Q: The target is a MarR family winged helix-turn-helix transcriptional regulator from Actinomycetes: MTNAQEQAWGAVYRFTAMTNARLDGALRAESGMSLAEHELLATLDAHGGTARMGELARAMMFSKSGTTRLVAKLEEQNGWVARTLRPSDRRATWAELTPLGRKALATSRPVYRAAVAAVFGGHLPDTGLTRMAGDLEHVIAANGWSADPGTCPDSFAAPGS

The starting minibinder is: SEIKEKLKGNKFEIEIELDDEEDAKEVLSFARWHVSNLQKIFPKLKFKVEVKKKKDDGGEISYEISIKMEADNPSKEFEEAMAMLKYMLLRF

A model of the two together, with the target as the first chain:
């Protein structure tokens, strides 16, 4: 590991962790949900409102057990998600975004997007942001990780315009 | 893996139970690195990462990793750090 590799890894980790804390705080204060709860609802929406538990876990880069705990909470406490069984799919458990969940997501999505914009806050030019995203995606693709993407769907909901 | 969470007053604890030694080593290494970065973000919070090897009645070996967090007083920082720990552990 070179000094540059160490510095890049440390910066990415700390930036992500600190950004997630900021987003979580904004979402709790302004929409009554955690960052993870927002991301789960947004991921279901990006999958047409329903997904297998395994697909959901992979898309969010969570474990199956972590995803199950979060889905159970949202189902039991909020009614934002419902779990269903589909016997034709070898009895896989599916998660479904409910009408209440869609309403909650409609409230949280603008809060999430505003908080992301505030973190960047004009601190980097658009060319720098595009360069940063391209460099990171290049390394991701080189490691073969793009075949199992675990990125926030809000960031990729509308590629281009 | 099995994860248990315990909140009592100003103390928060996560326990992660694993049956594979190599998985336990990877989780422990990540937990220590994550906690070291959280300690920099929250210098007034107290963090501790422990590992314990366990053996059940049938002789099967498991590993318990504990992440402990404590604050001197109720605080927004304690709630934020707890949320970050819960979020990051969804990856396990």
């Amino acid at each position: 590991m070179t000094n540059a590799q160490e510095q890049a890894w440390g910066a990415v980790y700390r930036f992500t962790a600190m950004t997630n804390a900021r987003l979580d705080g904004a979402l709790r204060a302004e929409s009554g949900m955690s960052l993870a709860e927002h991301e789960l609802l947004a991921t279901l929406d990006a999958h047409g409102g329903t997904a297998r538990m395994g697909e959901l876990a992979r898309a969010m880069m969570f474990s199956k057990s972590g995803t199950t705990r979060l889905v159970a909470k949202l189902e039991e406490q909020n009614g934002w998600v419902a779990r269903t069984l589909r016997p034709s799919d070898r009895r896989a458990t599916w998660a479904e975004l409910t009408p209440l969940g869609r309403k909650a997501l409609a409230t949280s999505r603008p809060v999430y997007r505003a908080a992301v914009a505030a973190v960047f806050g004009g601190h980097l030019p658009d060319t720098g942001l595009t360069r940063m995203a391209g460099d990171l995606e290049h390394v991701i693709a080189a490691n073969g990780w793009s075949a199992d993407p675990g990125t926030c769907p809000d960031s990729f909901a509308a590629p281009g315009s | 893996s099995e994860i248990k969470e315990k909140l009592k007053g100003n103390k928060f604890e996560i326990e992660i139970e694993l049956d594979d030694e190599e998985d336990a080593k990877e989780v422990l290494s990540f937990a220590r690195w994550h906690v070291s970065n959280l300690q920099k973000i929250f210098p007034k919070l107290k963090f501790k990462v422990e590992v314990k090897k366990k053996k059940d009645d049938g002789g099967e070996i498991s590993y318990e990793i504990s992440i402990k967090m404590e604050a001197d007083n109720p605080s927004k920082e304690f709630e934020e750090a707890m949320a970050m720990l819960k979020y990051m552990l969804l990856r396990f």

A: All structures and binding outcomes here are computed predictions, not laboratory measurements.

Q: What does L90V+F92L do at the binder's C-terminal end?

A: Computed binding goes up, making this candidate the running best. In helix 2, L90 lies against target F62 and G66 and hydrogen-bonds to S63, whereas the shorter valine meets target A36. Loop residue 92 keeps its backbone hydrogen bonds to target S63 and S65. Binder S1 and N37 gain hydrogen bonds to target R69 and W9, respectively. Neither edit can be credited alone.

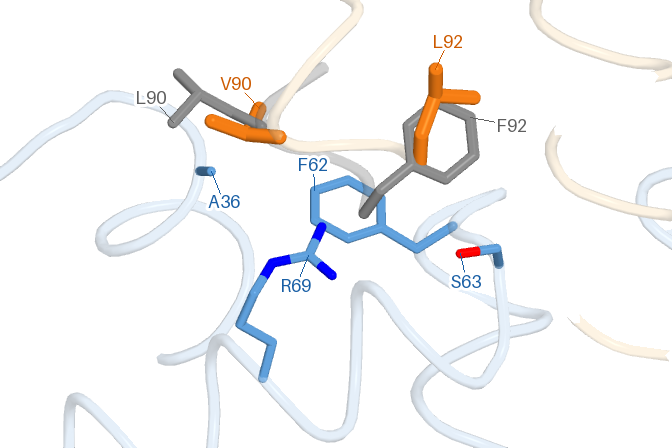
L90V+F92L near target A36, F62, S63 and R69, with the old binder overlaid on the new pose, old side chains gray, new ones orange and target residues blue. These views use one predicted model apiece and draw its polar contacts as dashes; only those that persist from model to model count as bonds in the text.

Q: What about H34Y, in helix 1?

A: It ranks worse. Histidine hydrogen-bonds to target Y13, which the new tyrosine only grazes, and binder N37 loses its hold on target W9. The larger ring probably cannot reproduce histidine's bonding geometry.

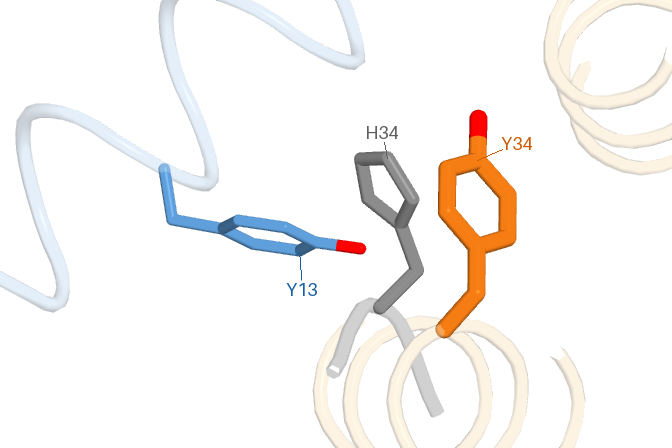
H34Y beside target Y13.

Q: And I41M, further along that helix?

A: Computed binding is essentially unchanged, so isoleucine stays. Both side chains rest against target Y13 and R14, suggesting that either nonpolar shape can cover the aromatic ring and the arginine's hydrocarbon stem.

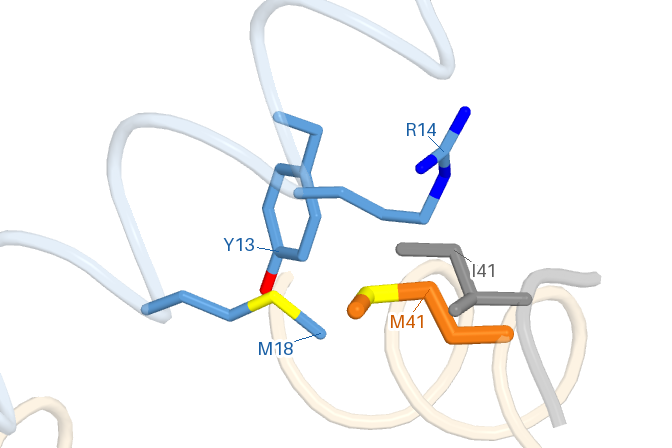
I41M with target Y13, R14 and M18.

Q: How does M84V+L89A, in helix 2, fare?

A: It ranks far better and becomes the running best. Valine keeps methionine's contact with target A17 but leaves M18. L89 only brushes target R69, while A89 makes a backbone hydrogen bond to it. Binder E26 also gains a hydrogen bond to the backbone of target K64, and binder F30 reaches target S63. Smaller side chains may let the helices settle more snugly, though each edit's share is unknown.

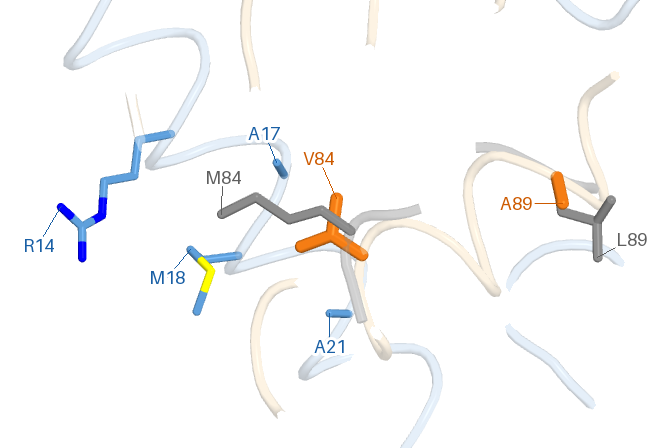
M84V+L89A, shown with target R14, A17, M18 and A21.

Q: What happens with I41D?

A: Computed binding goes down. Aspartate still touches target R14 but loses isoleucine's contact with target Y13. Since methionine is tolerated here, covering that ring seems to matter more than offering the arginine an opposite charge.

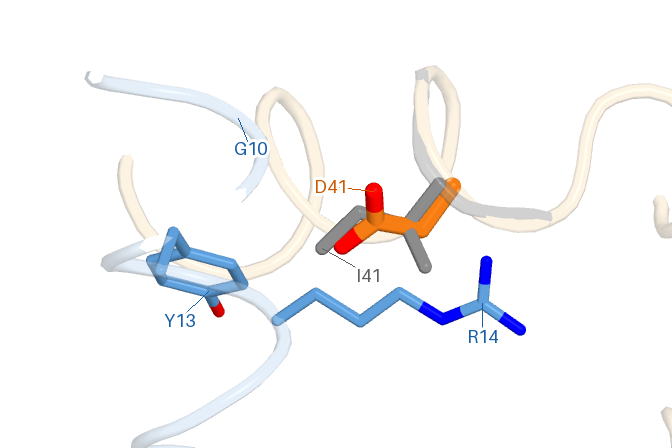
I41D near target G10, Y13 and R14.

Q: Where does Y87W, in helix 2, land?

A: This candidate is a poorer predicted binder. Tyrosine contacts target N20, L35 and A36 and hydrogen-bonds to target E39; tryptophan retains only N20. Its bulkier ring may fit this site badly.

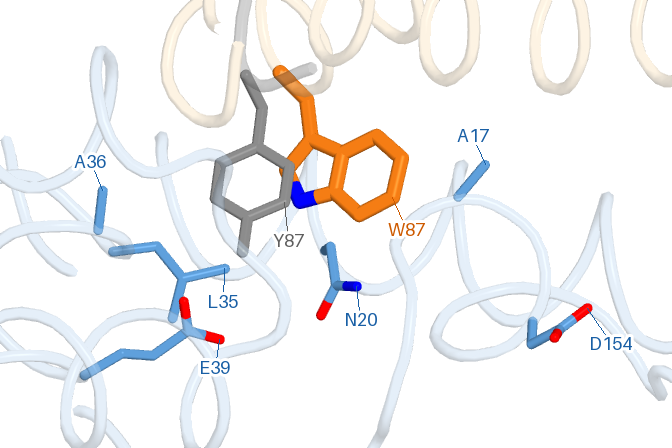
Y87W among target N20, L35, A36 and E39.

Q: What is the effect of V84Y?

A: Computed binding falls steeply. Tyrosine keeps valine's contact with target A17 and adds packing and a hydrogen bond with target Y13, so the contacts alone do not explain the drop. One possibility is that a large ring crowds a spot where the helices need to approach closely.

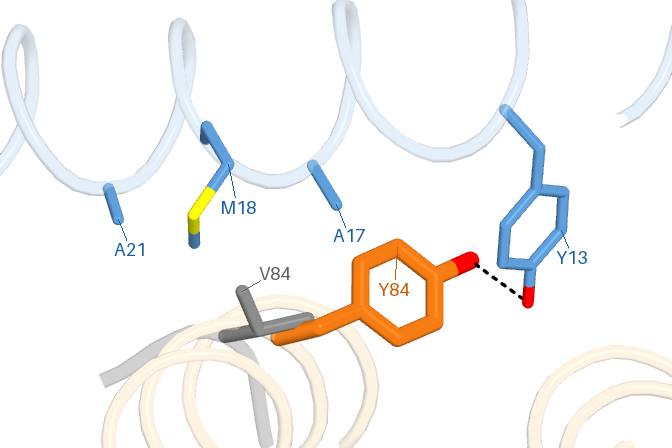
V84Y with target Y13, A17, M18 and A21.

Q: And I3W, in the binder's first strand?

A: It ranks worse. Isoleucine and tryptophan both lie against target R69, leaving no clear structural reason for the loss.

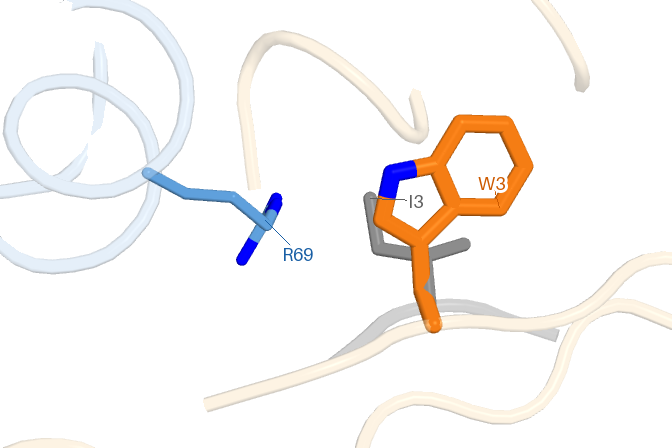
I3W beside target R69.

Q: What comes of V27T+Y87N, with an edit in each helix?

A: The ranking hardly moves, and neither edit is kept. V27 only skims target S63 and S65, while threonine hydrogen-bonds to S65. Asparagine keeps target N20 but gives up tyrosine's contacts with L35, A36 and E39. A gain may offset a loss, or both edits may matter little.

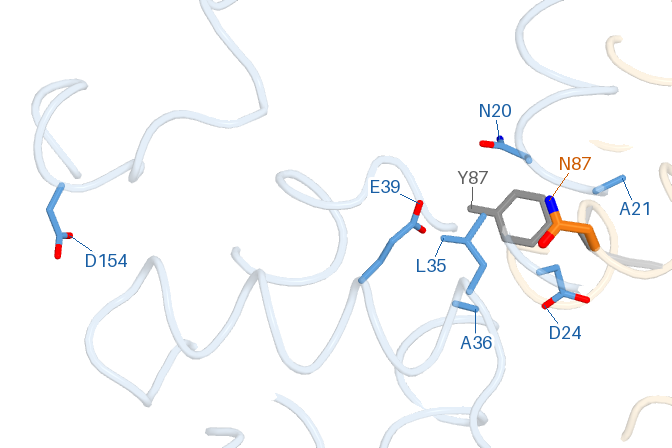
Y87N near target N20, L35, A36 and E39.

Q: How about L92K, at the binder's tail?

A: Computed binding drops. The backbone hydrogen bonds to target S63 and S65 persist, but binder E26 and F30 lose their contacts around target S63 and K64. New packing on target Y13, M18 and A21 apparently does not compensate. The added charge may unsettle how this end of the binder sits.

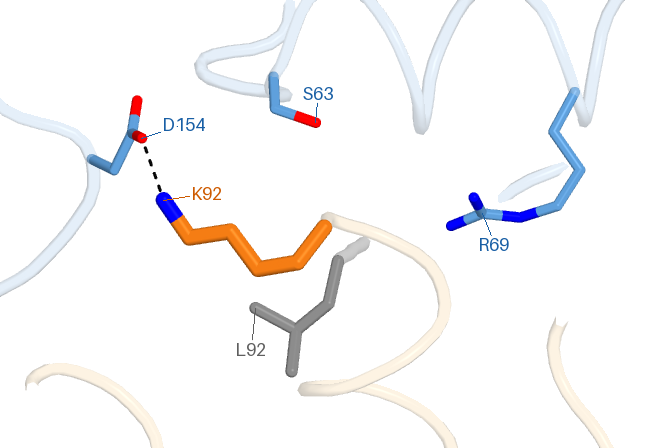
L92K with target S63, R69 and D154.

Q: What does F30M do in helix 1?

A: It gives a better predicted binder, now the running best. Like phenylalanine, methionine rests on target S63, while binder Y87 trades target L35 for A17 and A21. A flexible chain may follow the target's loop more easily than a rigid ring.

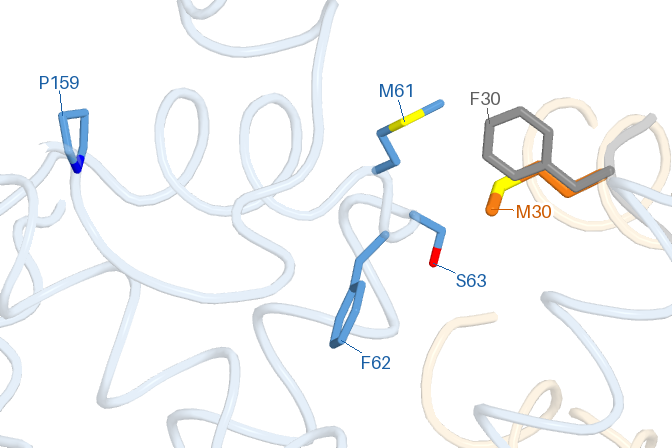
F30M beside target M61, F62 and S63.

Q: How does N37S+V90F compare?

A: It ranks far worse. In helix 1, serine keeps target Y13 but loses asparagine's packing and hydrogen bond with target W9, probably for lack of reach. F90 still meets target A36, but lacks valine's contact with target L70 and its backbone hydrogen bond to R69. Either edit, or both, could be responsible.

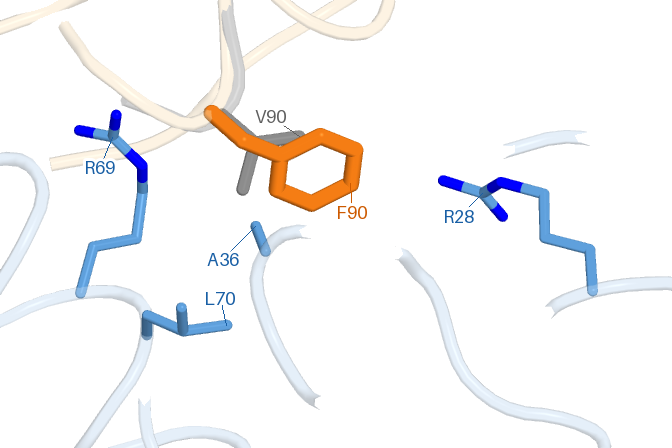
V90F near target A36, R69 and L70.

Q: And S1Y+E26A, in the N-terminal loop and helix 1?

A: Computed binding goes down sharply, and the binder shifts on the target. Serine's hydrogen bond to target R69 gives way to glancing tyrosine contacts. Alanine has no lasting contact, whereas glutamate touches target S63 and hydrogen-bonds to the K64 backbone. These polar links may hold the binder in place, but their effects cannot be separated here.

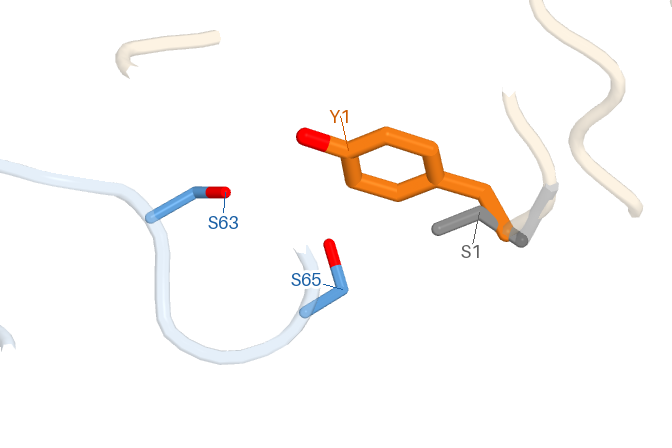
S1Y near target S63 and S65, with the old binder overlaid on the new pose.

Q: What about M88R+V90L, both in helix 2?

A: This is a much poorer predicted binder. Methionine and arginine alike only graze target Y13, with arginine also brushing A17, so the new charge finds no evident partner. Leucine, like phenylalanine at 90, keeps target A36 but loses L70 and the bond to R69. That repetition suggests limited room, though neither candidate isolates position 90.

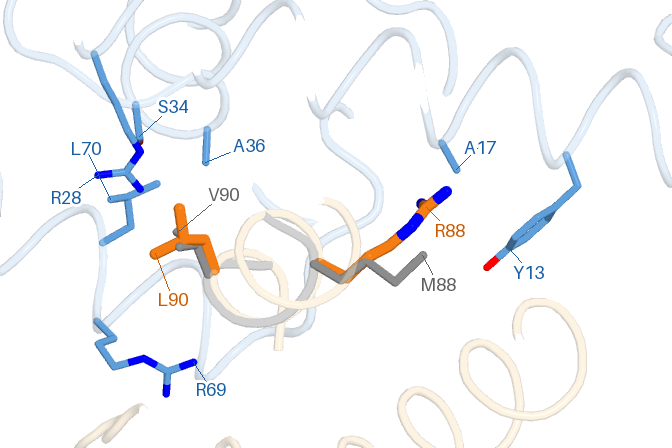
M88R+V90L with target Y13, A17, A36, R69 and L70.

Q: What happens with Y87V?

A: Computed binding goes up, and the edit joins the running best. Tyrosine at this stage touches target A17, N20, A21 and D24; valine keeps just N20 and D24, and binder A89 loses its bond to target R69. The contacts do not account for the gain, but the poorer result with tryptophan also suggests that a compact residue sits more easily against this target helix.

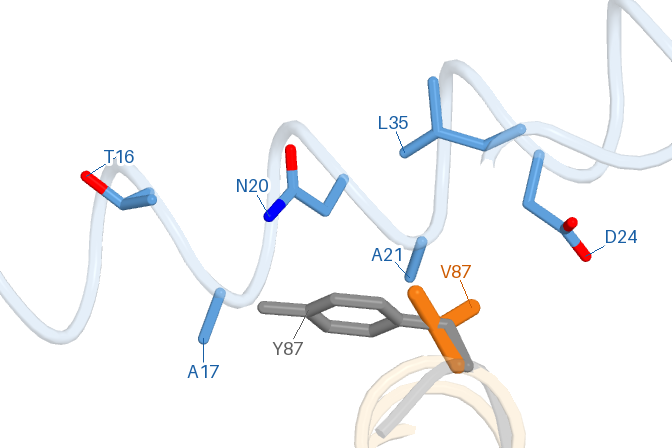
Y87V among target A17, N20, A21 and D24.

Q: How does E2K+E70K, in strands 1 and 4, turn out?

A: It ranks about level and is not carried forward. Neither position has a stable target contact before or after, which probably explains why reversing their charges matters so little.

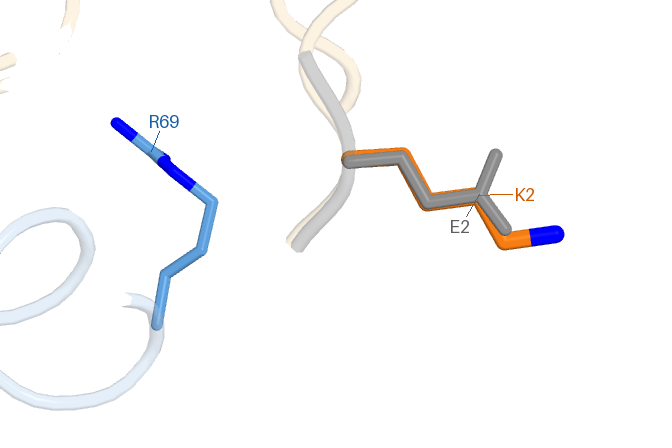
E2K, shown with target R69.

Q: And E80D, in helix 2?

A: Computed binding holds steady, so glutamate stays. Both acidic side chains touch target M18, and that contact apparently tolerates a chain one carbon shorter.

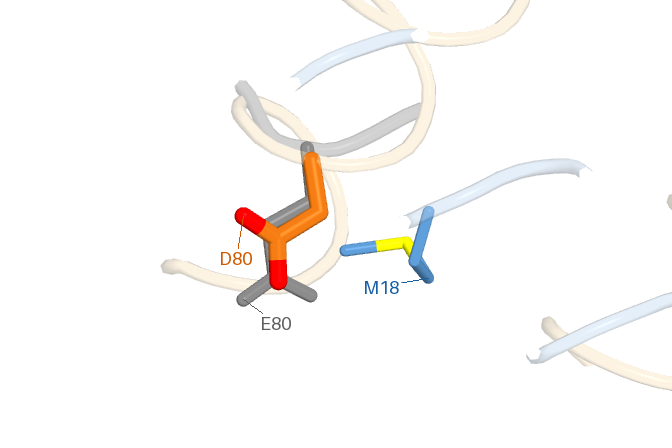
E80D beside target M18.

Q: Which design is best overall?

A: The one carrying F30M+M84V+Y87V+L89A+V90 and L92, the last two from L90V+F92L. It ranks far better than the start, with a confidently predicted interface: SEIKEKLKGNKFEIEIELDDEEDAKEVLSMARWHVSNLQKIFPKLKFKVEVKKKKDDGGEISYEISIKMEADNPSKEFEEAMAVLKVMAVRL

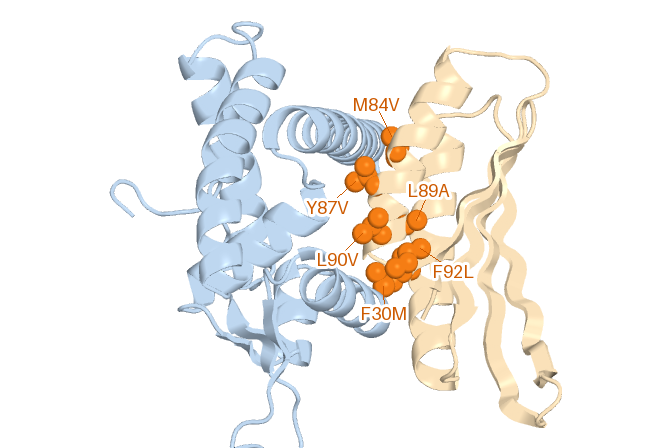
The whole final complex, with the target pale blue, the binder pale orange and side chains that differ from the start as orange spheres.

Q: What does this target want from a binder?

A: The predictions favor a helix 1 that covers target W9 and Y13. Binder W33 packs against both, H34 hydrogen-bonds to Y13 and N37 to W9, and a nonpolar isoleucine or methionine at 41 spans target Y13 and R14.

Along target F62 to R69, they favor flexible methionine at binder position 30 and hydrogen bonds from binder S1, E26 and the C-terminal backbone. Binder I3 rests on target R69, and binder R91 forms a salt bridge with target E39, though no edit tests that bridge.

On helix 2 they favor compact side chains: valines at 84, 87 and 90, facing target A17, N20 and A36 respectively, and alanine at 89. The evidence for 89 and 90 comes only from paired edits.

They disfavor large aromatic replacements at binder positions 3, 34, 84 and 87, aspartate at 41 and lysine at 92. On helix 2 especially, a close fit appears to serve computed binding better than a large side chain that touches more of the target.